Biochemist: The target is the Gcp-like domain-containing protein from Candidatus Saccharibacteria, possibly just one domain of it: MIVLWNSAEMTVQLTLIDGDKRTDYEWVAERNLARDMLAYLRDRLAENEASFADISGIGVFRGPGSFTGLRIGLAVLNTIAHEQRIPIVGVTGDAWREECLARLQNGRNDEIVLPEYGAEARITKPRK

The starting nanobody, numbered sequentially like the target, is: EVQLVESGGGLVQAGGSLRLSCVASGINISLIIMAWYRQPPGNERDWVATILGDLTKYADSVKGRFTVSRDNAKNTLYLQMNSLEPEDTATYYCWDFLRDIWGQGTLVTVSS

The predicted pose of the binder on its target:
């Protein structure tokens, strides 16, 4: 199963690919993303009769977007990819799902995906 | 309460070596994403290296010269810097990726 994730904005976009089957989810996580992301992903996988062990590839929209949303999403997915030895790719742009799938199909593995914040974001401290 | 404290910065001649330390408290640094960044005088903060478990990734400008590592028993992140150049002059920060927590920084000055 391929996991495609975008948490760059308030509404999280999750797409699960299982062979020919595509399932799309949207989640308004707001301030609860860090607390709830692992359980959310686990539960959406379980609805498709899957677990974290069934993930064969991860595609992530890496930005630009929300500092907090990108950071939390990438931290969780990079850790899963590392611990379970799963390929992970990160892309930008509107066709990110298609580009992630193509890169994964071509055997790409970025190993650790870093966020694309933009130049201003690298200087500005996040608000607490 | 998570705190990161960098140390080991100082003045070094070009071609020299220096090892930076980042001591973490309030968090176990094993199996989390940690990174080193640097801020040259008057410039933006630039990514240097990232570590997750035994996996490391480096900026092109430091590959082959810098090595990131950690000692889990001491809860400490290291940056070994070899073949230093004047362009490596910066304040170096360690960073907890998930929590967006920075240390205070340690100044490295490389003289020609």
């Amino acid at each position: 199963m391929i996991v495609l994730w975008n948490s760059a904005e308030m509404t999280v976009q999750l797409t699960l690919i299982d062979g020919d089957k595509r399932t799309d989810y949207e989640w308004v996580a707001e301030r609860n993303l860090a607390r709830d992301m692992l359980a959310y992903l686990r539960d959406r996988l379980a609805e498709n009769e899957a677990s974290f062990a069934d993930i064969s590839g991860i595609g992530v929209f890496r930005g630009p977007g929300s500092f907090t949303g990108l950071r939390i999403g990438l931290a969780v997915l990079n850790t899963i990819a590392h611990e379970q030895r799963i390929p992970i790719v990160g892309v930008t742009g509107d066709a990110w799902r298609e580009e992630c799938l193509a890169r994964l199909q071509n055997g790409r593995n970025d190993e650790i995906v870093l966020p694309e914040y933009g130049a201003e974001a690298r200087i500005t401290k996040p608000r607490k | 309460e998570v705190q990161l404290v960098e140390s080991g910065g100082g003045l070094v001649q070009a071609g020299g070596s220096l090892r930076l330390s980042c001591v973490a408290s309030g968090i176990n640094i094993s199996l989390i994403i940690m990174a080193w960044y640097r801020q040259p005088p008057g410039n933006e903060r630039d990514w240097v290296a990232t570590i997750l478990g035994d996996l490391t990734k480096y900026a092109d400008s430091v590959k082959g010269r810098f090595t990131v590592s950690r000692d889990n028993a001491k809860n400490t992140l290291y940056l070994q810097m070899n073949s230093l150049e004047p362009e490596d002059t910066a304040t170096y920060y360690c960073w907890d990726f998930l929590r967006d927590i920075w240390g205070q920084g340690t100044l490295v000055t490389v003289s020609s």

Structural biologist: All structures and binding effects here are computed rather than measured, and they may be mistaken.

Biochemist: What does L to R at position 55, in the binder's CDR2, do?

Structural biologist: The modelled interaction gets weaker. Neither the starting design nor this variant has a reliable placement on the target, so no contact explains the difference. The starting design remains the running best.

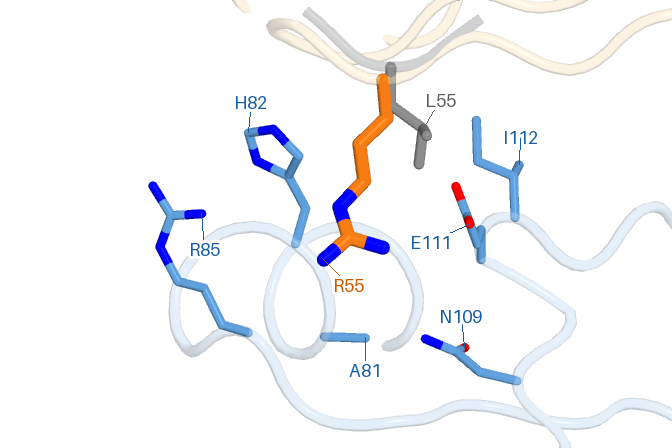
L to R at binder position 55 with target A81, H82, E111 and I112, the old side chain gray, the new one orange and target residues blue. Only one of the repeated predictions is pictured each time, with dashes for its possible hydrogen bonds; the text counts only contacts that most of the models share.

Biochemist: And D to Y at position 100, in CDR3?

Structural biologist: That variant is less likely to bind, by the model. An aromatic ring replaces a small acid, but the binder's position stays uncertain. D100 is kept.

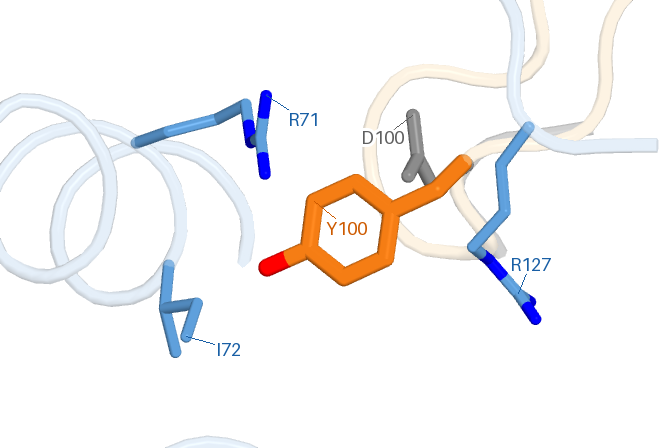
D to Y at position 100 with target R71, I72 and R127, the old binder overlaid on the new pose.

Biochemist: What about L to D at position 98, in the same loop?

Structural biologist: The modelled interface deteriorates. The loop trades a hydrophobic side chain for a charge, though without a dependable pose I can't say what either faces. L98 stays.

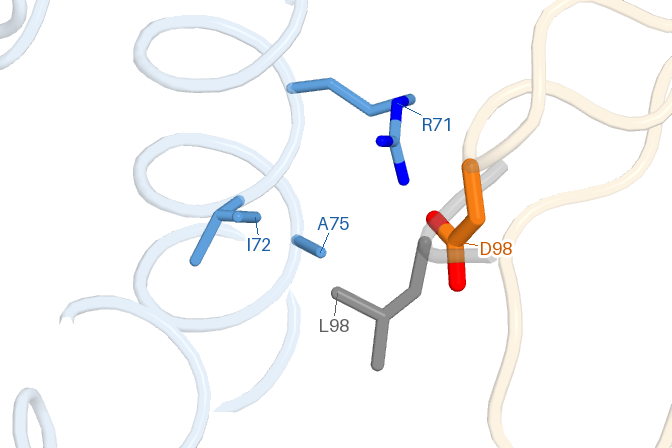
L to D at position 98 with target R71, I72 and A75.

Biochemist: How does K to M at position 57, in CDR2, fare?

Structural biologist: It weakens the modelled interaction and is dropped. Methionine keeps much of lysine's length but lacks its charged, hydrogen-bonding tip. Neither version docks convincingly, so the cause is unclear.

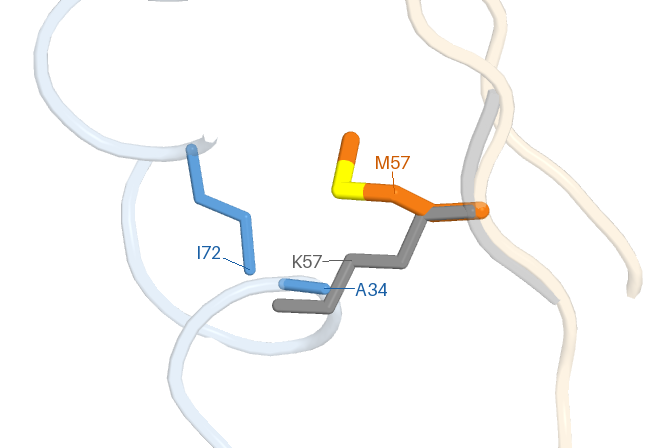
K to M at position 57 with target A34 and I72, the old binder overlaid on the new pose.

Biochemist: Suppose CDR2 gets D to S at position 54.

Structural biologist: Binding becomes less likely, by the model, so D54 stays. Serine is still polar, but shorter and uncharged, and the placement remains unresolved.

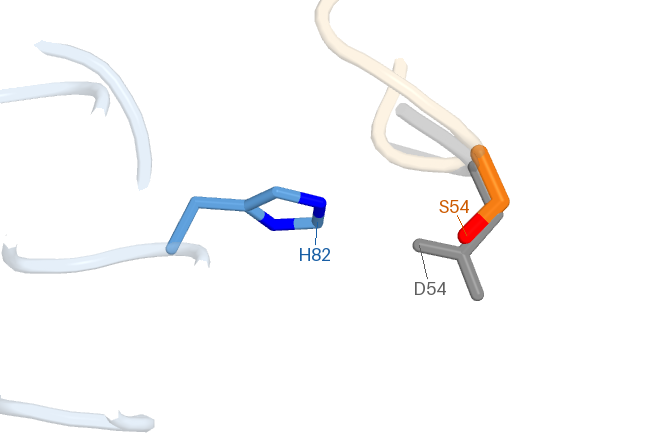
D to S at position 54 with target H82.

Biochemist: And D to A at position 54?

Structural biologist: Here too the modelled interface deteriorates, with no trustworthy pose. Both replacements remove the carboxylate, which suggests it is useful, but neither shows how. Aspartate is retained.

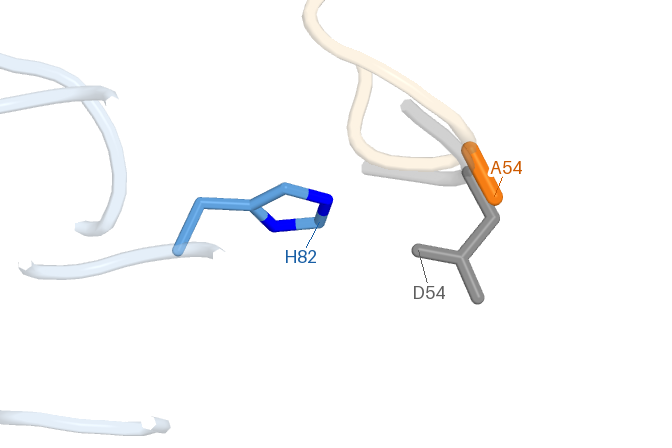
D to A at position 54 with target H82.

Biochemist: What happens with L to N at position 31, in CDR1?

Structural biologist: The modelled interaction is essentially unchanged. The starting design has no firm pose for comparison, and the polar N31 makes no consistent contact with the target. The replacement isn't adopted.

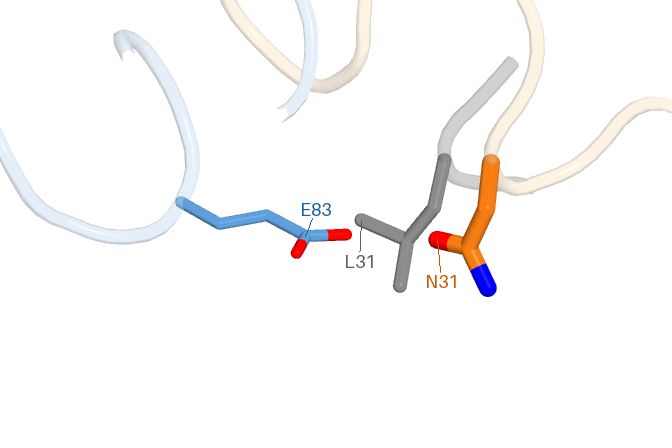
L to N at position 31 with target E83.

Biochemist: What about L to V at position 31 together with T to D at position 50, in CDR2?

Structural biologist: The pair makes the modelled interaction weaker. One shortens a hydrophobic side chain and the other adds a charge, but the docking is still uncertain and I can't separate their effects. The starting design is still the running best.

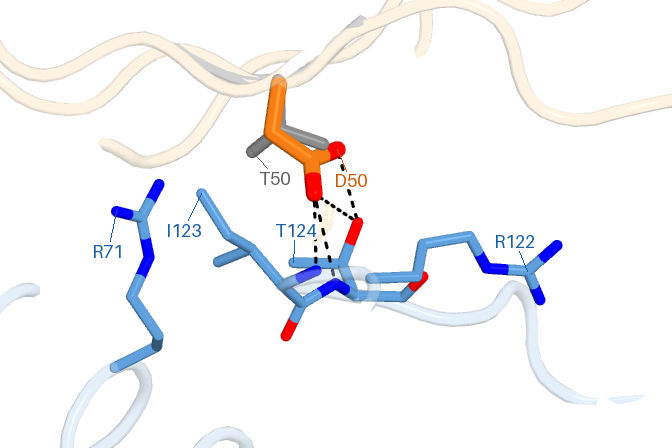
T to D at position 50 with target R71, R122, I123 and T124, the old binder overlaid on the new pose.

Biochemist: And T to A at position 50 together with F to L at position 97, in CDR3?

Structural biologist: The modelled interface improves greatly, and this becomes the running best. There is now a credible pose. The binder's A50 rests against I112 in a target loop, while L97 lies against R71 and A75 in a helical stretch. Both new side chains are smaller and nonpolar, so they may let the surfaces approach more closely. Since they arrive together, neither can take the credit alone.

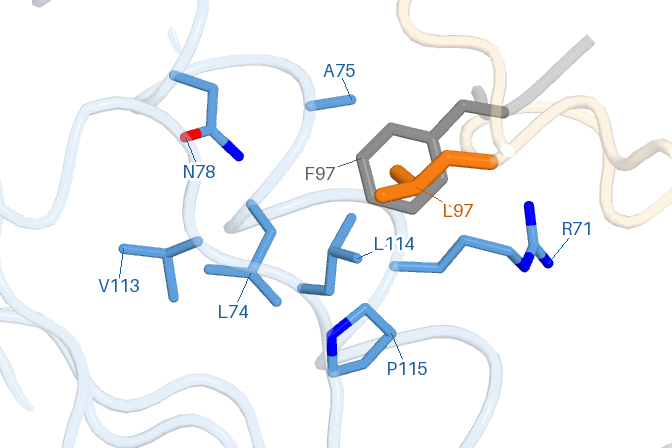
F to L at position 97 with target R71, L74, A75 and P115.

Biochemist: With those two in place, what does L to T at position 52, in CDR2, do?

Structural biologist: The modelled interaction gets much weaker. L52 lies against the target's helical N78 and H82. Threonine keeps H82 and meets I112 but loses N78, and the pose shifts, bringing binder I33 against target A75. Leucine's longer hydrocarbon side chain probably holds this spot better, and it stays.

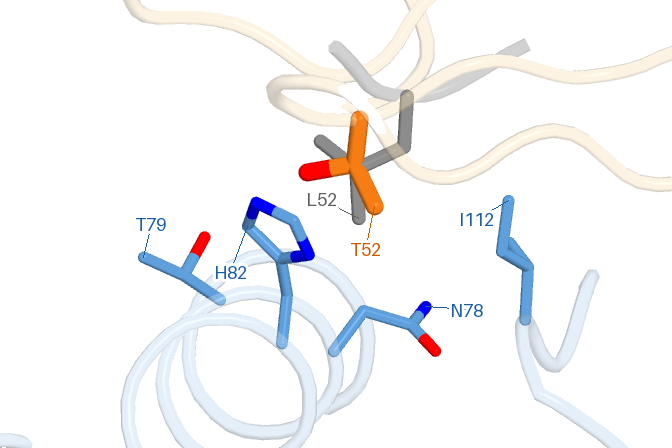
L to T at position 52 with target N78, T79, H82 and I112.

Biochemist: How about K to F at position 57?

Structural biologist: That variant is far less likely to bind, by the model. In the running best, K57 hydrogen-bonds to the backbone of target D110 and I112 and also leans on I112. With phenylalanine, the pose becomes unreliable. Like methionine earlier, it cannot donate side-chain hydrogen bonds, which plausibly matters beside exposed loop carbonyls. K57 is kept.

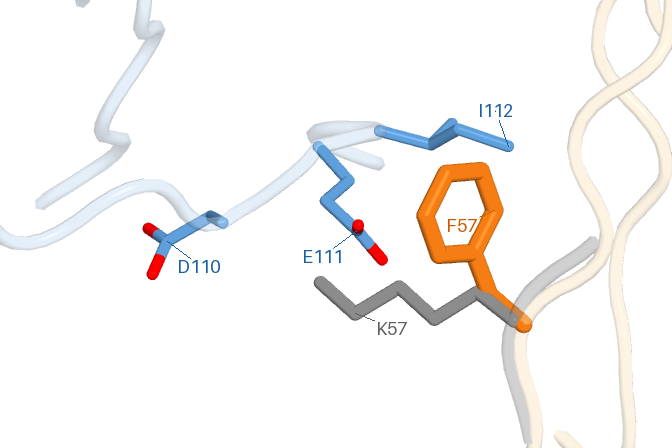
K to F at position 57 with target D110, E111 and I112, the variant overlaid on the earlier pose.

Biochemist: What comes of L to I at position 98?

Structural biologist: The modelled interface deteriorates. L98 makes a backbone hydrogen bond to target R71 and nestles against I72 and A75. Isoleucine preserves the bond and the A75 contact but loses I72, although binder L97 picks up target P115. Branching nearer the backbone seems to suit this helical surface less well, even at equal size. L98 remains.

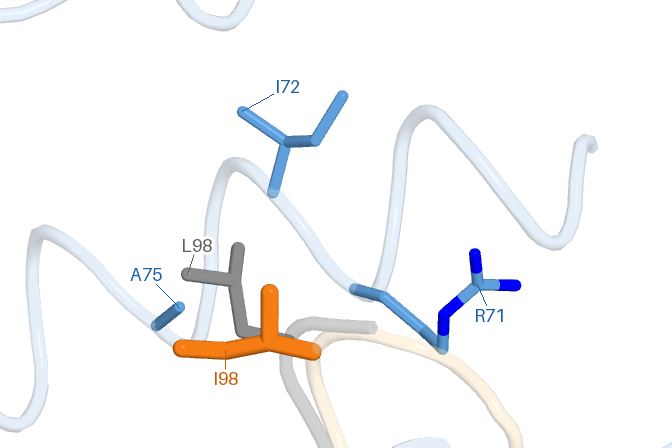
L to I at position 98 with target R71, I72 and A75.

Biochemist: And L to W at position 97?

Structural biologist: The modelled interaction weakens sharply, so L97 stays. Leucine fits against target R71 and A75, whereas tryptophan leaves no dependable pose. The site may have too little room for a large ring. That would also fit the poorly placed designs with F97, though those differ at position 50 too.

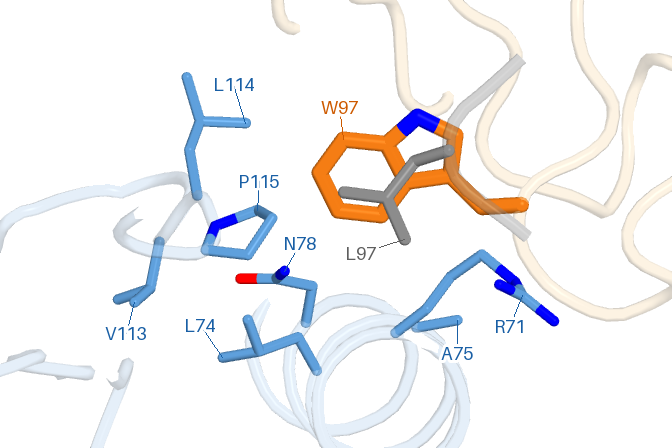
L to W at position 97 with target R71, L74, A75 and P115.

Biochemist: What does L to G at position 52 give?

Structural biologist: A design much less likely to bind, by the model. Glycine removes the side chain that covers target N78 and H82, and the binder no longer settles in a clear position. It may also loosen the loop. Taken with threonine, this suggests the site needs leucine's bulk, so L52 is retained.

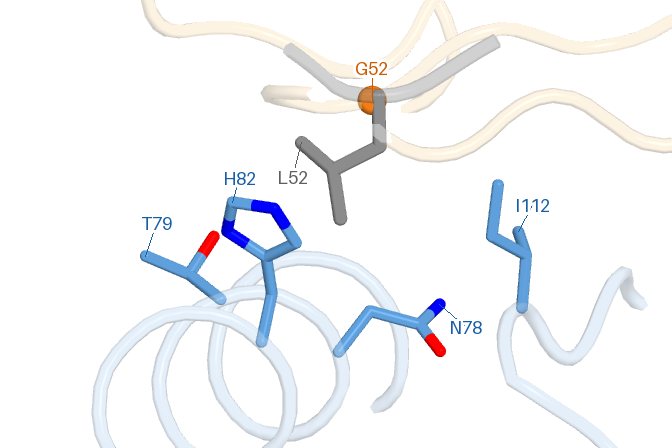
L to G at position 52 with target N78, T79, H82 and I112.

Biochemist: How does I to F at position 33, in CDR1, turn out?

Structural biologist: The modelled interface deteriorates badly, and the replacement is dropped. I33 sits against target N78, but with phenylalanine there is no convincing placement. A rigid ring may crowd the helix at that point.

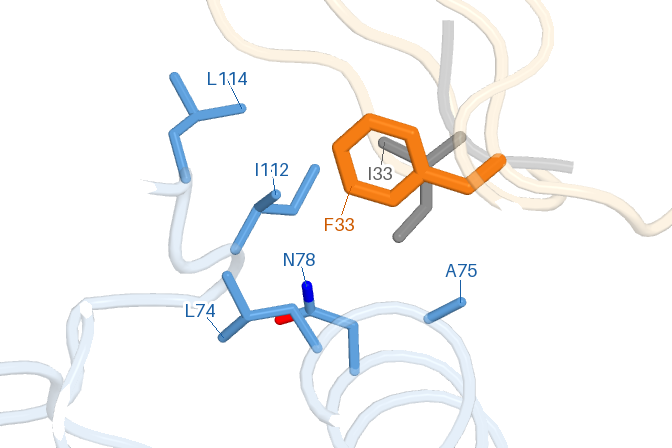
I to F at position 33 with target L74, A75, N78, I112 and L114.

Biochemist: And I to T at position 33?

Structural biologist: The modelled interaction gets stronger, making this the running best. Where isoleucine presses on target N78, threonine only grazes N78, I112 and L114. The new contacts come from elsewhere in the binder: L52 reaches target I112, and L97 reaches L74 and P115. I infer that a smaller side chain lets its neighbours settle closer, which agrees with the phenylalanine result.

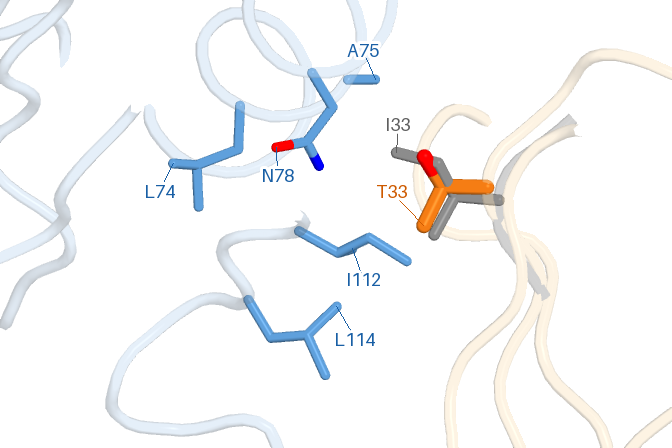
I to T at position 33 with target L74, A75, N78, I112 and L114.

Biochemist: On that background, what about D to R at position 100?

Structural biologist: Binding is far less likely, by the model. D100 lies against target F67 and R71, and arginine leaves the pose in doubt. Putting a long positive side chain beside R71 could cause repulsion or crowding. Tyrosine also removes the acid and adds bulk, so a small, negative residue seems preferable, although no salt bridge is predicted. D100 stays.

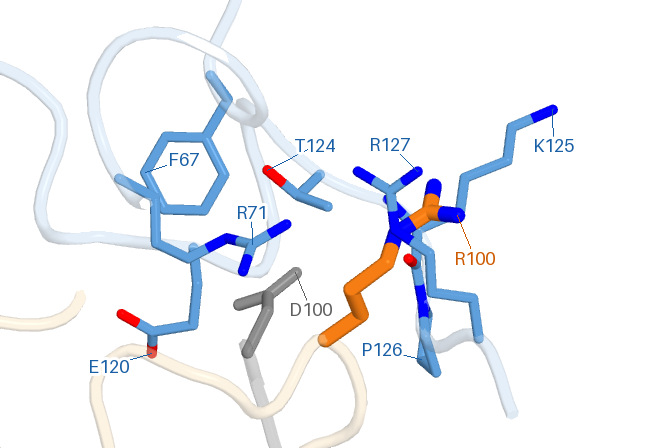
D to R at position 100 with target F67, R71, K125 and R127, the variant overlaid on the earlier pose.

Biochemist: What does L to R at position 55 do in the current running best?

Structural biologist: The modelled interface improves, and the replacement is kept. L55 rests against target H82, E111 and I112. Arginine retains those contacts, adds A81, forms a salt bridge with E111 and hydrogen-bonds to the backbone of A81, I86 and E111. Binder D54 also gains a backbone hydrogen bond to H82, while K57 stops leaning on I112.

This same replacement weakens the modelled interaction in the starting design. Its long, charged side chain probably pays off only once the rest of the binder holds it near suitable partners.

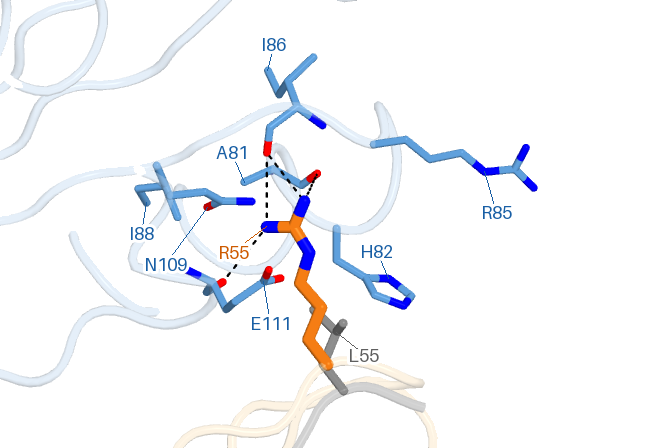
L to R at position 55 with target A81, H82, I86 and E111.

Biochemist: Which design is best overall?

Structural biologist: The one combining T33, A50, R55 and L97. It is far more likely to bind than the starting design, by the model, and its interface is predicted with confidence.

Its sequence is: EVQLVESGGGLVQAGGSLRLSCVASGINISLITMAWYRQPPGNERDWVAAILGDRTKYADSVKGRFTVSRDNAKNTLYLQMNSLEPEDTATYYCWDLLRDIWGQGTLVTVSS

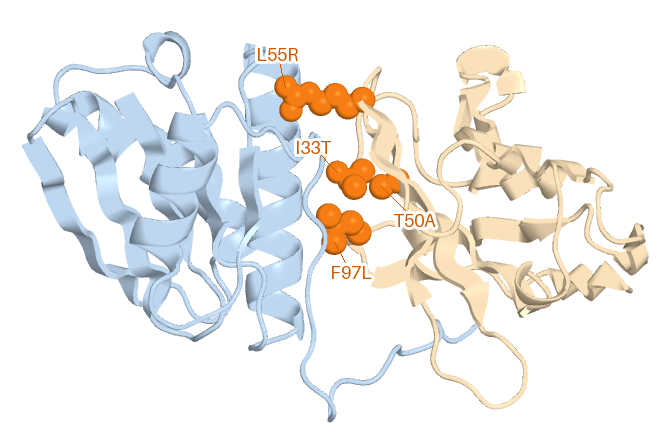
The whole final complex, with the target pale blue, the binder pale orange and side chains that differ from the start as orange spheres.

Biochemist: So what does this target want from a binder?

Structural biologist: The predictions favor leucines along its helical surface. Binder L97 covers target R71, L74 and A75 and reaches the loop residue P115. L98 meets I72 and A75 while its backbone bonds to R71, and L52 spans N78, H82 and the loop's I112. A small acid at binder position 100 suits the spot by target F67 and R71.

Around the target's H82 and its E111 loop, they favor hydrogen-bonding side chains. Binder R55 pairs with E111 and nearby backbone, K57 bonds to the backbone of I112, and D54 bonds to H82.

Small residues appear to suit binder positions 33 and 50, though A50, against target I112 and L114, is only assessed together with L97. Binder W95 adds contact with target P115, and the framework contributes W47 against L114 and both R45 and W102 against I123, though no variant tests those four.

The predictions argue against large rings at binder positions 33 and 97, shrinking L52, and changing leucine's shape or charge at 98. They also disfavor nonpolar replacements for K57 and removing the acids at 54 and 100.